# Sequence changes in a minibinder against a Streptomyces protein

The target was a maleylpyruvate isomerase N-terminal domain-containing protein from Streptomyces.

Target sequence: MNGPAEESHLAFGTEEDAVRYVVASGARLVGTAARLSDTALRSPSALPGWTRGHVLAHVAHGIDAYVWLLGLAHTGREPGPRTDAAALASAVERDALLPADVIAARLRQNLDRFTVRARTMPAPAWERLVPALAGWRHPARYVLLRCLRELETHHLDLDTGHGTEQ

Starting binder, the first baseline: MSEETFQELEAFVPESPEEIREIFEELKASGKYDLETFVIFLIGAGLQHFPVPDRREILRLSEEL

Folding the sequences together gives this model.
Amino acid sequence: MNGPAEESHLAFGTEEDAVRYVVASGARLVGTAARLSDTALRSPSALPGWTRGHVLAHVAHGIDAYVWLLGLAHTGREPGPRTDAAALASAVERDALLPADVIAARLRQNLDRFTVRARTMPAPAWERLVPALAGWRHPARYVLLRCLRELETHHLDLDTGHGTEQ
Amino acid sequence: MSEETFQELEAFVPESPEEIREIFEELKASGKYDLETFVIFLIGAGLQHFPVPDRREILRLSEEL
Repeated sequence: MNGPAEESHLAFGTEEDAVRYVVASGARLVGTAARLSDTALRSPSALPGWTRGHVLAHVAHGIDAYVWLLGLAHTGREPGPRTDAAALASAVERDALLPADVIAARLRQNLDRFTVRARTMPAPAWERLVPALAGWRHPARYVLLRCLRELETHHLDLDTGHGTEQ
Repeated sequence: MSEETFQELEAFVPESPEEIREIFEELKASGKYDLETFVIFLIGAGLQHFPVPDRREILRLSEEL
């Protein structure tokens, strides 16, 4: 296969470049989360029915799910039991009530775990297919785009003025 | 073209989600550039150049590809 892997502009965008984007985006999100009071955390986000705490809890659990997928790609074996959609929804409701400093710390911890896993991935593992919860399969490298998109999308959903300070 | 990707994006800065859609279509039609890589670059380095409504549309477009 001489296609995207060799001509891939992950060459301006190697997997490491994508990881750097995730790290930078994640650091901004953690910073925003760490500046929220507990009252602000319990207030509505831009997503109907969700507080900012829900949004942050969702992101933290989503990153943990991405770490699971990278682990699967790394070894070819499930790293542990997979959390299904109902269990994730319950965990988000539970964790939305945590104090802001606790949520920010969990987000930072999960981002660090993501970064370590991504930076230790053998090159062939990036091409291994992994199963999204919705059932479709994609190369493990697509997790980088999924994670980056989630970080930027939900940072906007916090509705804290992100993107207006320019 | 491998080292010209960022230079080309900087020199041709899309002003709207519609221009970005056109770039997506050109990249798909040419087959010369990896669309996934362009999208990662756009989100990771490019979003800061857009106001919030445009950022949301760009992120939404990225899910359709």

All structures, and all gains, losses and neutral effects reported here, were computational estimates rather than measurements.

## Mutant 1: threonine 5 to valine, isoleucine 43 to valine, arginine 56 to isoleucine

In the starting binder, Thr5 grazed target Phe12, and Ile43 rested against target Leu148 and Glu152. Binder Arg56 lay against target Leu156, hydrogen-bonded to its backbone and formed a salt bridge with target Asp157.

Once these changes were in the sequence, predicted affinity was far lower, and the baseline was kept. No reliable bound structure emerged. Isoleucine cannot reproduce arginine's polar interactions, which may have contributed, although the changes were not separated.

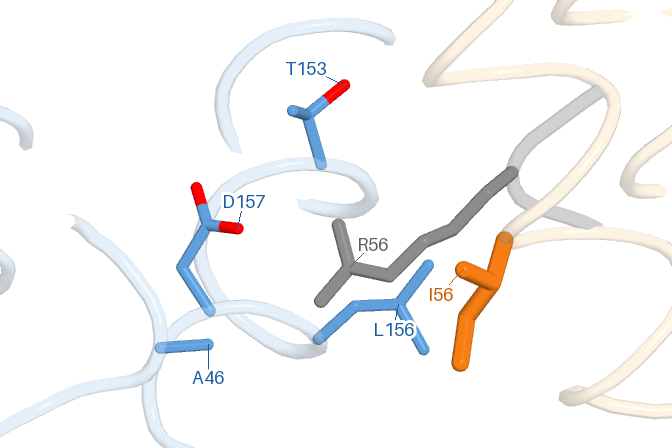
Arginine 56 to isoleucine, with the old side chain in gray, the new one in orange, and target Ala46, Thr153, Leu156 and Asp157 in blue. Each close-up shows one of several predicted models, with close polar atoms joined by dashes; the description keeps to bonds found in a majority of the models.

## Mutant 2: proline 53 to glutamate

Binder Pro53, in helix 4, had no persistent contact with the target. The mutant was predicted to bind far more loosely than the baseline and was discarded. It could not be placed confidently on the target. Direct contacts did not explain this, but proline's rigid backbone may have helped position the neighbouring interface residues.

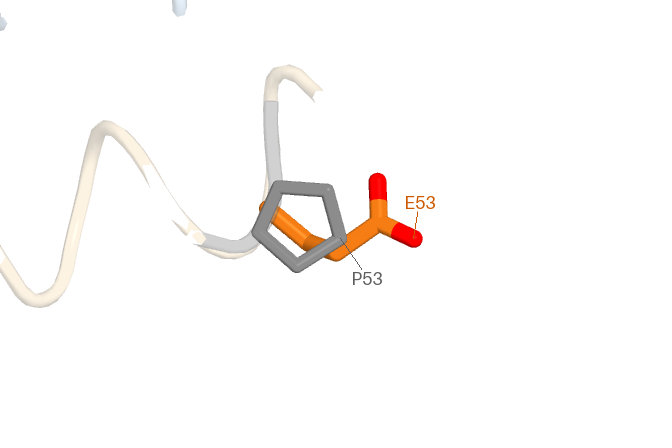
Proline 53 to glutamate, overlaid on the earlier design's pose, with no target residue near enough to draw.

## Mutant 3: phenylalanine 6 to leucine, tyrosine 33 to arginine, aspartate 34 to leucine

Binder Phe6 and Tyr33 had no lasting target contacts, while Asp34 brushed target Pro4, Ser8 and His9. The changes rendered the binder more potent in predicted binding, and all three entered the baseline.

Binder Arg33, in helix 3, formed salt bridges with target Glu15 and Glu127 and lay against target Arg141, despite their like charges. Neither new leucine held a target contact, while binder Thr37 gained one with target Gly13. Pairing with the acidic residues plausibly outweighed the repulsion, although Arg33 was not tested alone.

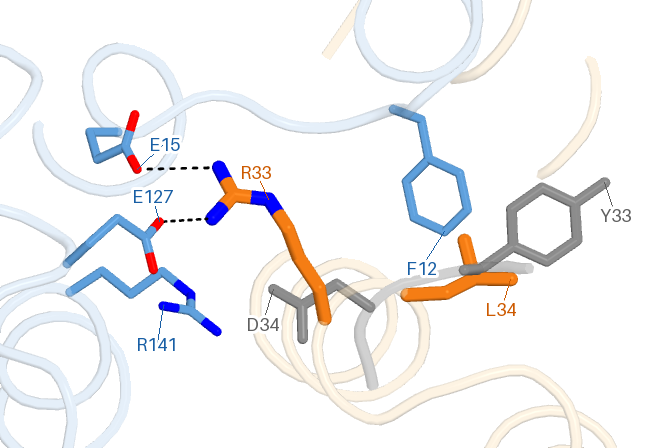
Tyrosine 33 to arginine and aspartate 34 to leucine near target Phe12, Glu15, Glu127 and Arg141, with the old binder overlaid on the new pose.

## Mutant 4: isoleucine 40 to phenylalanine, isoleucine 43 to leucine, glycine 44 to asparagine

In binder helix 3, Ile40 sat against target Ala18, Tyr21 and Leu145, and Ile43 against target Leu148 and Glu152. Binder Gly44 just reached target Tyr21 and Leu148.

The prediction marked this mutant as a much worse binder, and it was set aside. Its placement was uncertain. Larger or differently branched side chains may have crowded a closely fitted helix face.

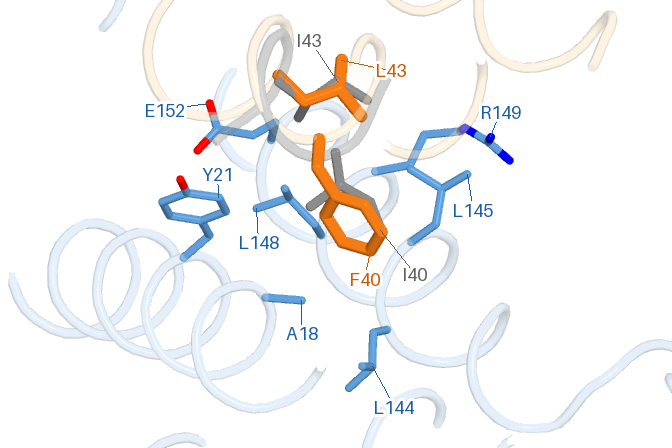
Isoleucine 40 to phenylalanine and isoleucine 43 to leucine near target Ala18, Tyr21, Leu145, Leu148 and Glu152.

## Mutant 5: leucine 6 to tryptophan, threonine 37 to valine, alanine 45 to tyrosine

Binder Leu6 lacked a stable target contact, Thr37 met target Phe12 and Gly13, and Ala45 met target Tyr21. Benchmarked against the baseline, the mutant ranked far lower for predicted binding and was dropped. No dependable complex was obtained. Tyrosine may have been too bulky for alanine's place, or the threonine hydroxyl may have mattered.

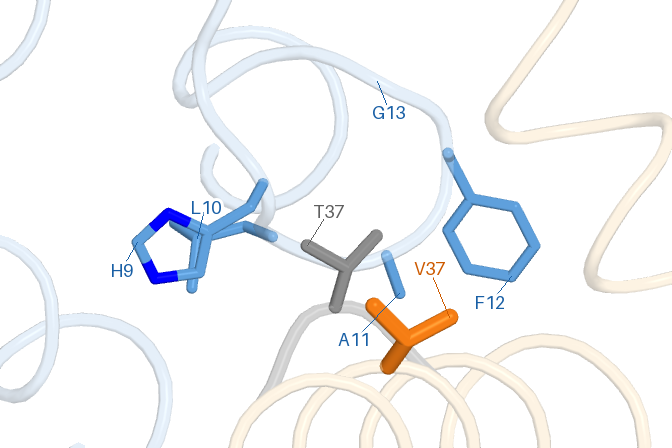
Threonine 37 to valine beside target His9, Leu10, Ala11, Phe12 and Gly13.

## Mutant 6: isoleucine 43 to valine

Binder Ile43, which contacted target Leu148 and Glu152, was shortened by one carbon. The predicted outcome for engagement of the target was a loss, so isoleucine stayed.

Val43 kept the same partners, but binder Thr37 lost contact with target Phe12 and Gly13. The smaller side chain perhaps filled its site less well and altered the seating of helix 3.

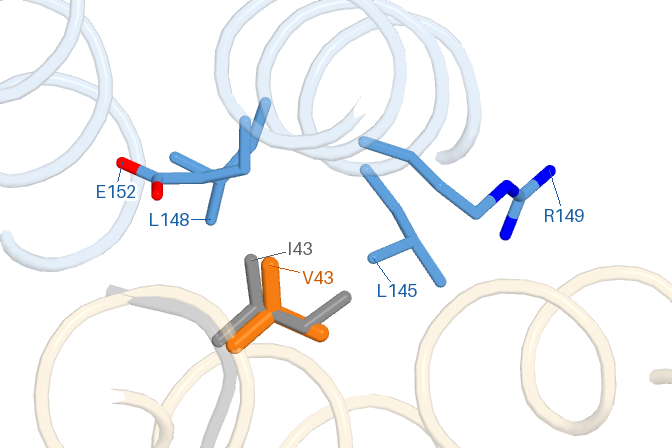
Isoleucine 43 to valine among target Leu145, Leu148, Arg149 and Glu152.

## Mutant 7: leucine 34 to tryptophan, isoleucine 43 to arginine, arginine 56 to lysine

Binder Leu34 had no regular target partner, Ile43 touched target Leu148 and Glu152, and Arg56 engaged target Leu156 and Asp157. With these changes in place, computed affinity was far lower, and the baseline stood.

The binding arrangement was unresolved. A long, charged side chain at position 43 may have fitted poorly beside the target's leucines. Lysine at 56 preserved the charge but not arginine's hydrogen-bonding geometry.

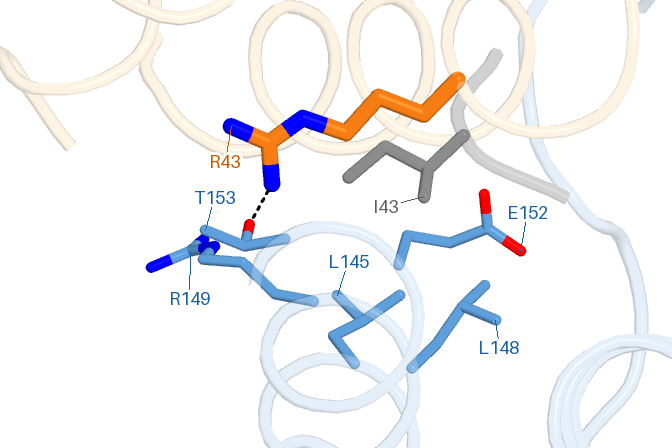
Isoleucine 43 to arginine among target Leu145, Leu148, Arg149, Glu152 and Thr153.

## Mutant 8: glutamate 36 to arginine, phenylalanine 38 to methionine, isoleucine 40 to leucine

Binder Glu36 formed a salt bridge with target Arg141 and leaned on target Tyr142. Binder Phe38 met target Phe12, and Ile40 met target Ala18, Tyr21 and Leu145. Binding was expected to be far looser than the baseline's, and no change was kept.

The binder shifted. Its Arg36 retained target Tyr142 but not the salt bridge, Met38 retained target Phe12, and Leu40 lost target Tyr21. Binder Arg33 also lost its salt bridges, and its charge no longer lay close to target Arg141. Charge reversal at position 36 was a plausible cause, possibly compounded by poorer packing.

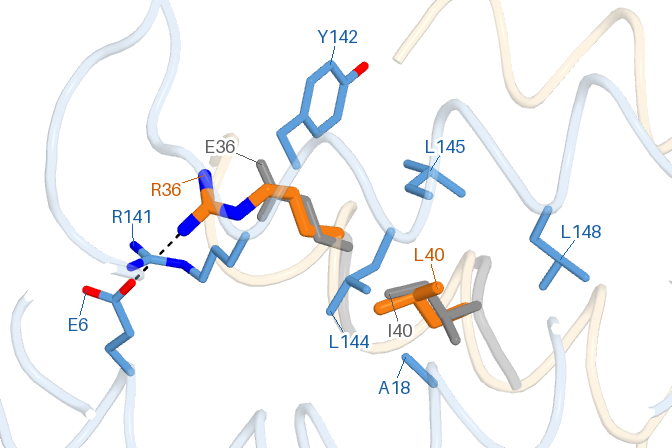
Isoleucine 40 to leucine and glutamate 36 to arginine near target Ala18, Arg141, Tyr142 and Leu145.

## Mutant 9: leucine 6 to tryptophan

Binder Leu6, in helix 1, made no sustained target contact. The change rendered the binder about equally potent in modelled binding and was not adopted. Trp6 likewise found no steady partner, suggesting that the loss in mutant 5 involved position 37, position 45 or both.

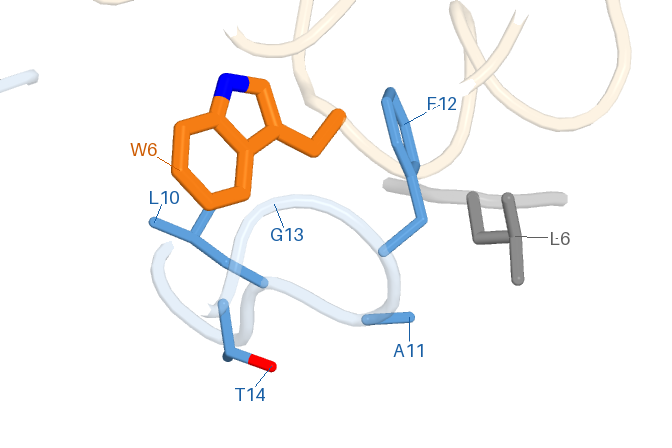
Leucine 6 to tryptophan near target Leu10 through Thr14, with the old binder overlaid on the new pose.

## Mutant 10: threonine 5 to tyrosine

Binder Thr5 had no consistent target contact in this baseline. The change was predicted to be roughly neutral, and threonine was retained. Tyr5 made no lasting contact either, so its ring probably added nothing to the interface.

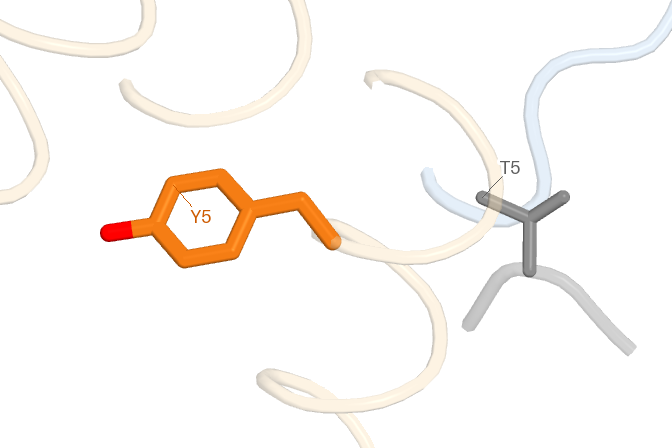
Threonine 5 to tyrosine, with the old binder overlaid on the new pose and no target residue near enough to draw.

## Mutant 11: glutamate 36 to methionine, leucine 47 to methionine, serine 62 to proline

Binder Glu36 engaged target Arg141 and Tyr142, Leu47 touched target Glu152, and the Ser62 backbone hydrogen-bonded to target Arg149. Compared with the baseline, the mutant ranked far lower for predicted binding and was rejected.

Its contacts could not be assigned reliably. Methionine at 36 could not form the salt bridge, and proline may have distorted helix 4, but neither effect was isolated.

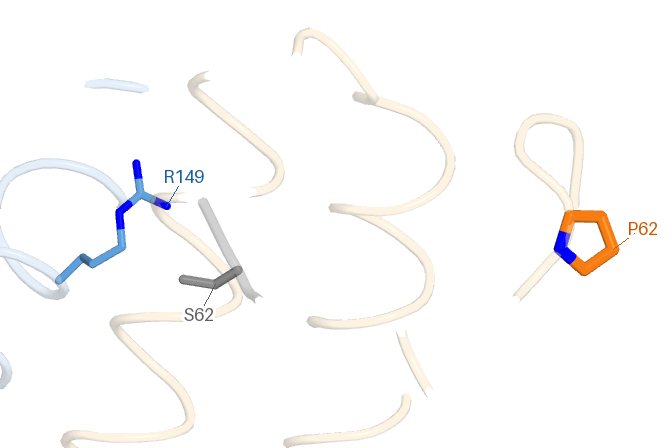
Serine 62 to proline beside target Arg149, overlaid on the earlier design's pose.

## Mutant 12: methionine 1 to serine, phenylalanine 38 to tyrosine, glutamate 63 to tyrosine

Binder Met1 had no settled target contact, Phe38 rested on target Phe12, and Glu63 lay against target Arg149. The computed outcome for target engagement was a large loss, leaving the baseline unchanged.

No convincing bound arrangement was found. Replacing an acidic side chain with a bulky ring beside target Arg149 may have been unfavorable, although the other changes could have contributed.

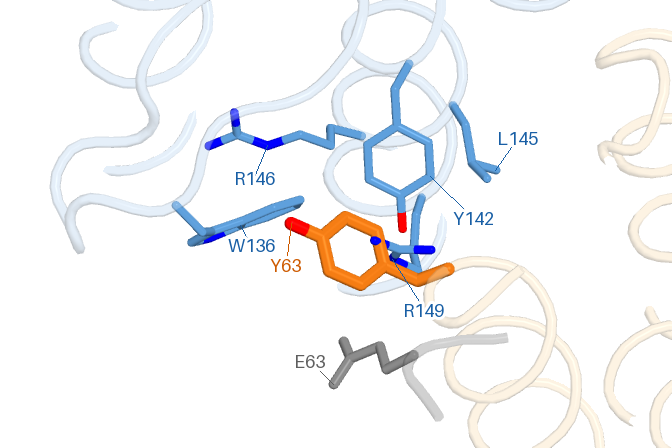
Glutamate 63 to tyrosine near target Trp136, Tyr142, Leu145, Arg146 and Arg149, overlaid on the earlier design's pose.

## Mutant 13: leucine 65 to valine

Leu65, the binder's C-terminal residue, had no persistent target contact. Once valine was in the sequence, predicted affinity was higher, and the mutant became the baseline. Val65 only skimmed target Tyr142 and Leu145, and such light contacts did not clearly explain the gain.

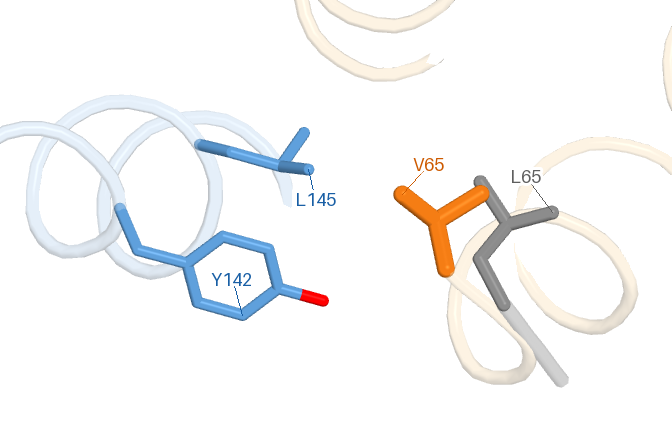
Leucine 65 to valine near target Tyr142 and Leu145.

## Mutant 14: isoleucine 20 to alanine, lysine 32 to arginine, phenylalanine 38 to tyrosine

Binder Ile20 and Lys32 lacked stable target contacts, and in this baseline Phe38 only brushed target Phe12. The mutant was predicted to bind more tightly, and all three changes were carried forward.

Binder Tyr38 packed against target Phe12, Arg32 grazed target Tyr142, and Ala20 had no steady partner. Binder Met1, Leu9 and Phe12 gained contacts with target Asp17, Ala11 and Phe12, respectively. Broader packing around the target's N-terminal segment may have explained the gain, which could not be assigned to one change. Tyr38 had also appeared in mutant 12, so it was unlikely to have caused that loss alone.

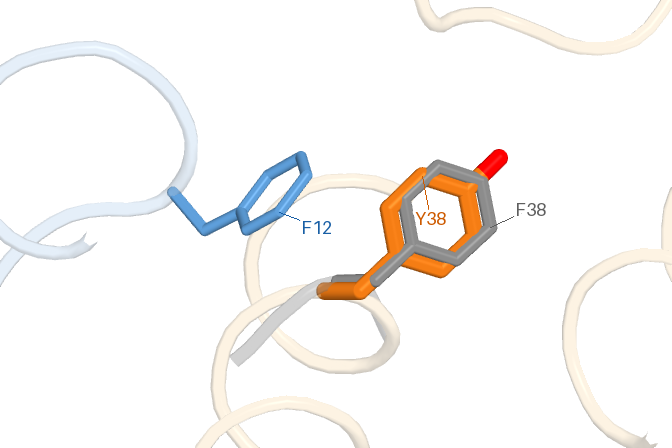
Phenylalanine 38 to tyrosine beside target Phe12.

## Mutant 15: leucine 47 to valine, valine 52 to alanine, leucine 59 to asparagine

Binder Leu47 contacted target Glu152, Val52 met target Leu156 and Gly163, and Leu59 lay across target Arg149, Glu152 and Thr153. The changes rendered the binder far less potent in predicted binding and were discarded.

The mutant had no well-defined position on the target. Shortening two nonpolar side chains and making another polar probably removed packing along this target helix.

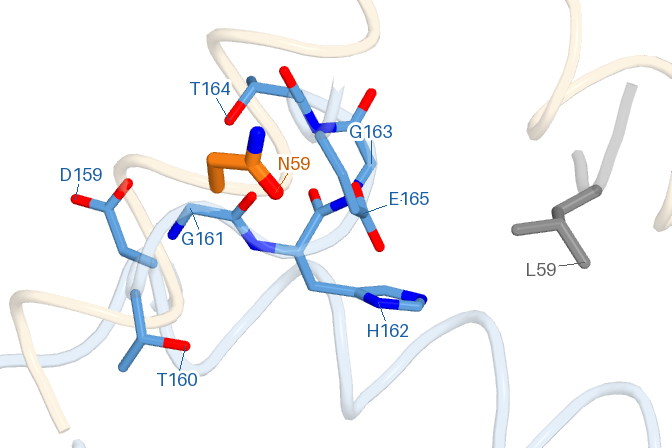
Leucine 59 to asparagine, overlaid on the earlier design's pose, with target Asp159 through Glu165.

## Mutant 16: glutamate 64 to aspartate

Binder Glu64, in helix 4, had no lasting target contact. The prediction indicated an approximately neutral change, and the baseline was retained. Asp64 kept the charge and also lacked a partner, which probably explained the tolerance. Binder Leu9 lost its contact with target Ala11 at no evident cost.

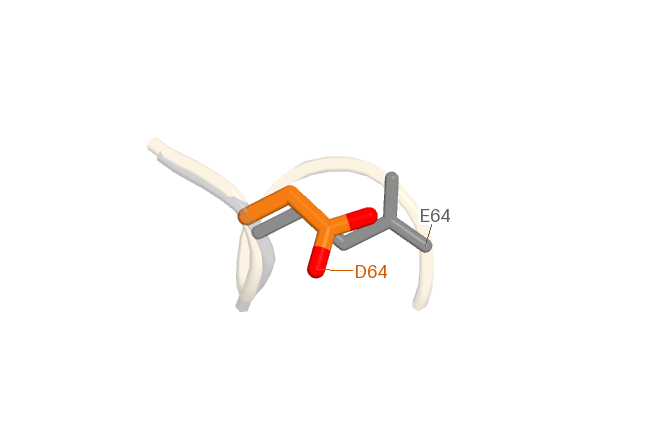
Glutamate 64 to aspartate, with no target residue near enough to draw.

## The best design and what the predictions favored

The best design was mutant 14: MSEETLQELEAFVPESPEEAREIFEELKASGRRLLETYVIFLIGAGLQHFPVPDRREILRLSEEV

It carried Leu6, Ala20, Arg32, Arg33, Leu34, Tyr38 and Val65, ranked far above the start for predicted binding, and had a confidently modelled interface.

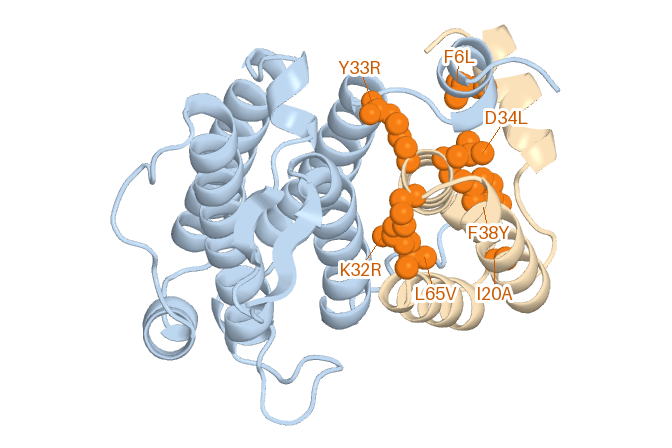
The final complex, with the target in pale blue, the binder in pale orange and side chains that differ from the start as orange spheres.

The predictions favored a closely fitted nonpolar face on binder helix 3. Val39, Ile40, Ile43, Ala45 and Leu47 covered target Ala18, Tyr21, Leu145, Leu148, Arg149 and Glu152. Isoleucine at 43 had the most direct support, since even valine alone lowered predicted binding. On binder helix 4, nonpolar Val52 and Leu59 extended this surface, Arg56 engaged the target's Leu156 backbone and Asp157, and Ser62 and Glu63 met target Arg149.

The predictions also favored complementary charges, with binder Arg33 facing target Glu15 and Glu127 and binder Glu36 facing target Arg141. Target Phe12 was surrounded by mostly aromatic and aliphatic side chains: binder Leu9, Phe12, Leu34, Thr37, Tyr38 and Phe41. Valine was preferred to leucine at binder position 65, while the single changes at 5, 6 and 64 made little difference.

The predictions argued against replacing binder Pro53 with glutamate, despite its lack of contacts. On the weaker evidence of combined changes, they also disfavored added bulk at binder positions 40, 44, 45 and 63, charge at 43, loss of Glu36 or Arg56, proline at 62, and smaller or more polar side chains at 47, 52 and 59.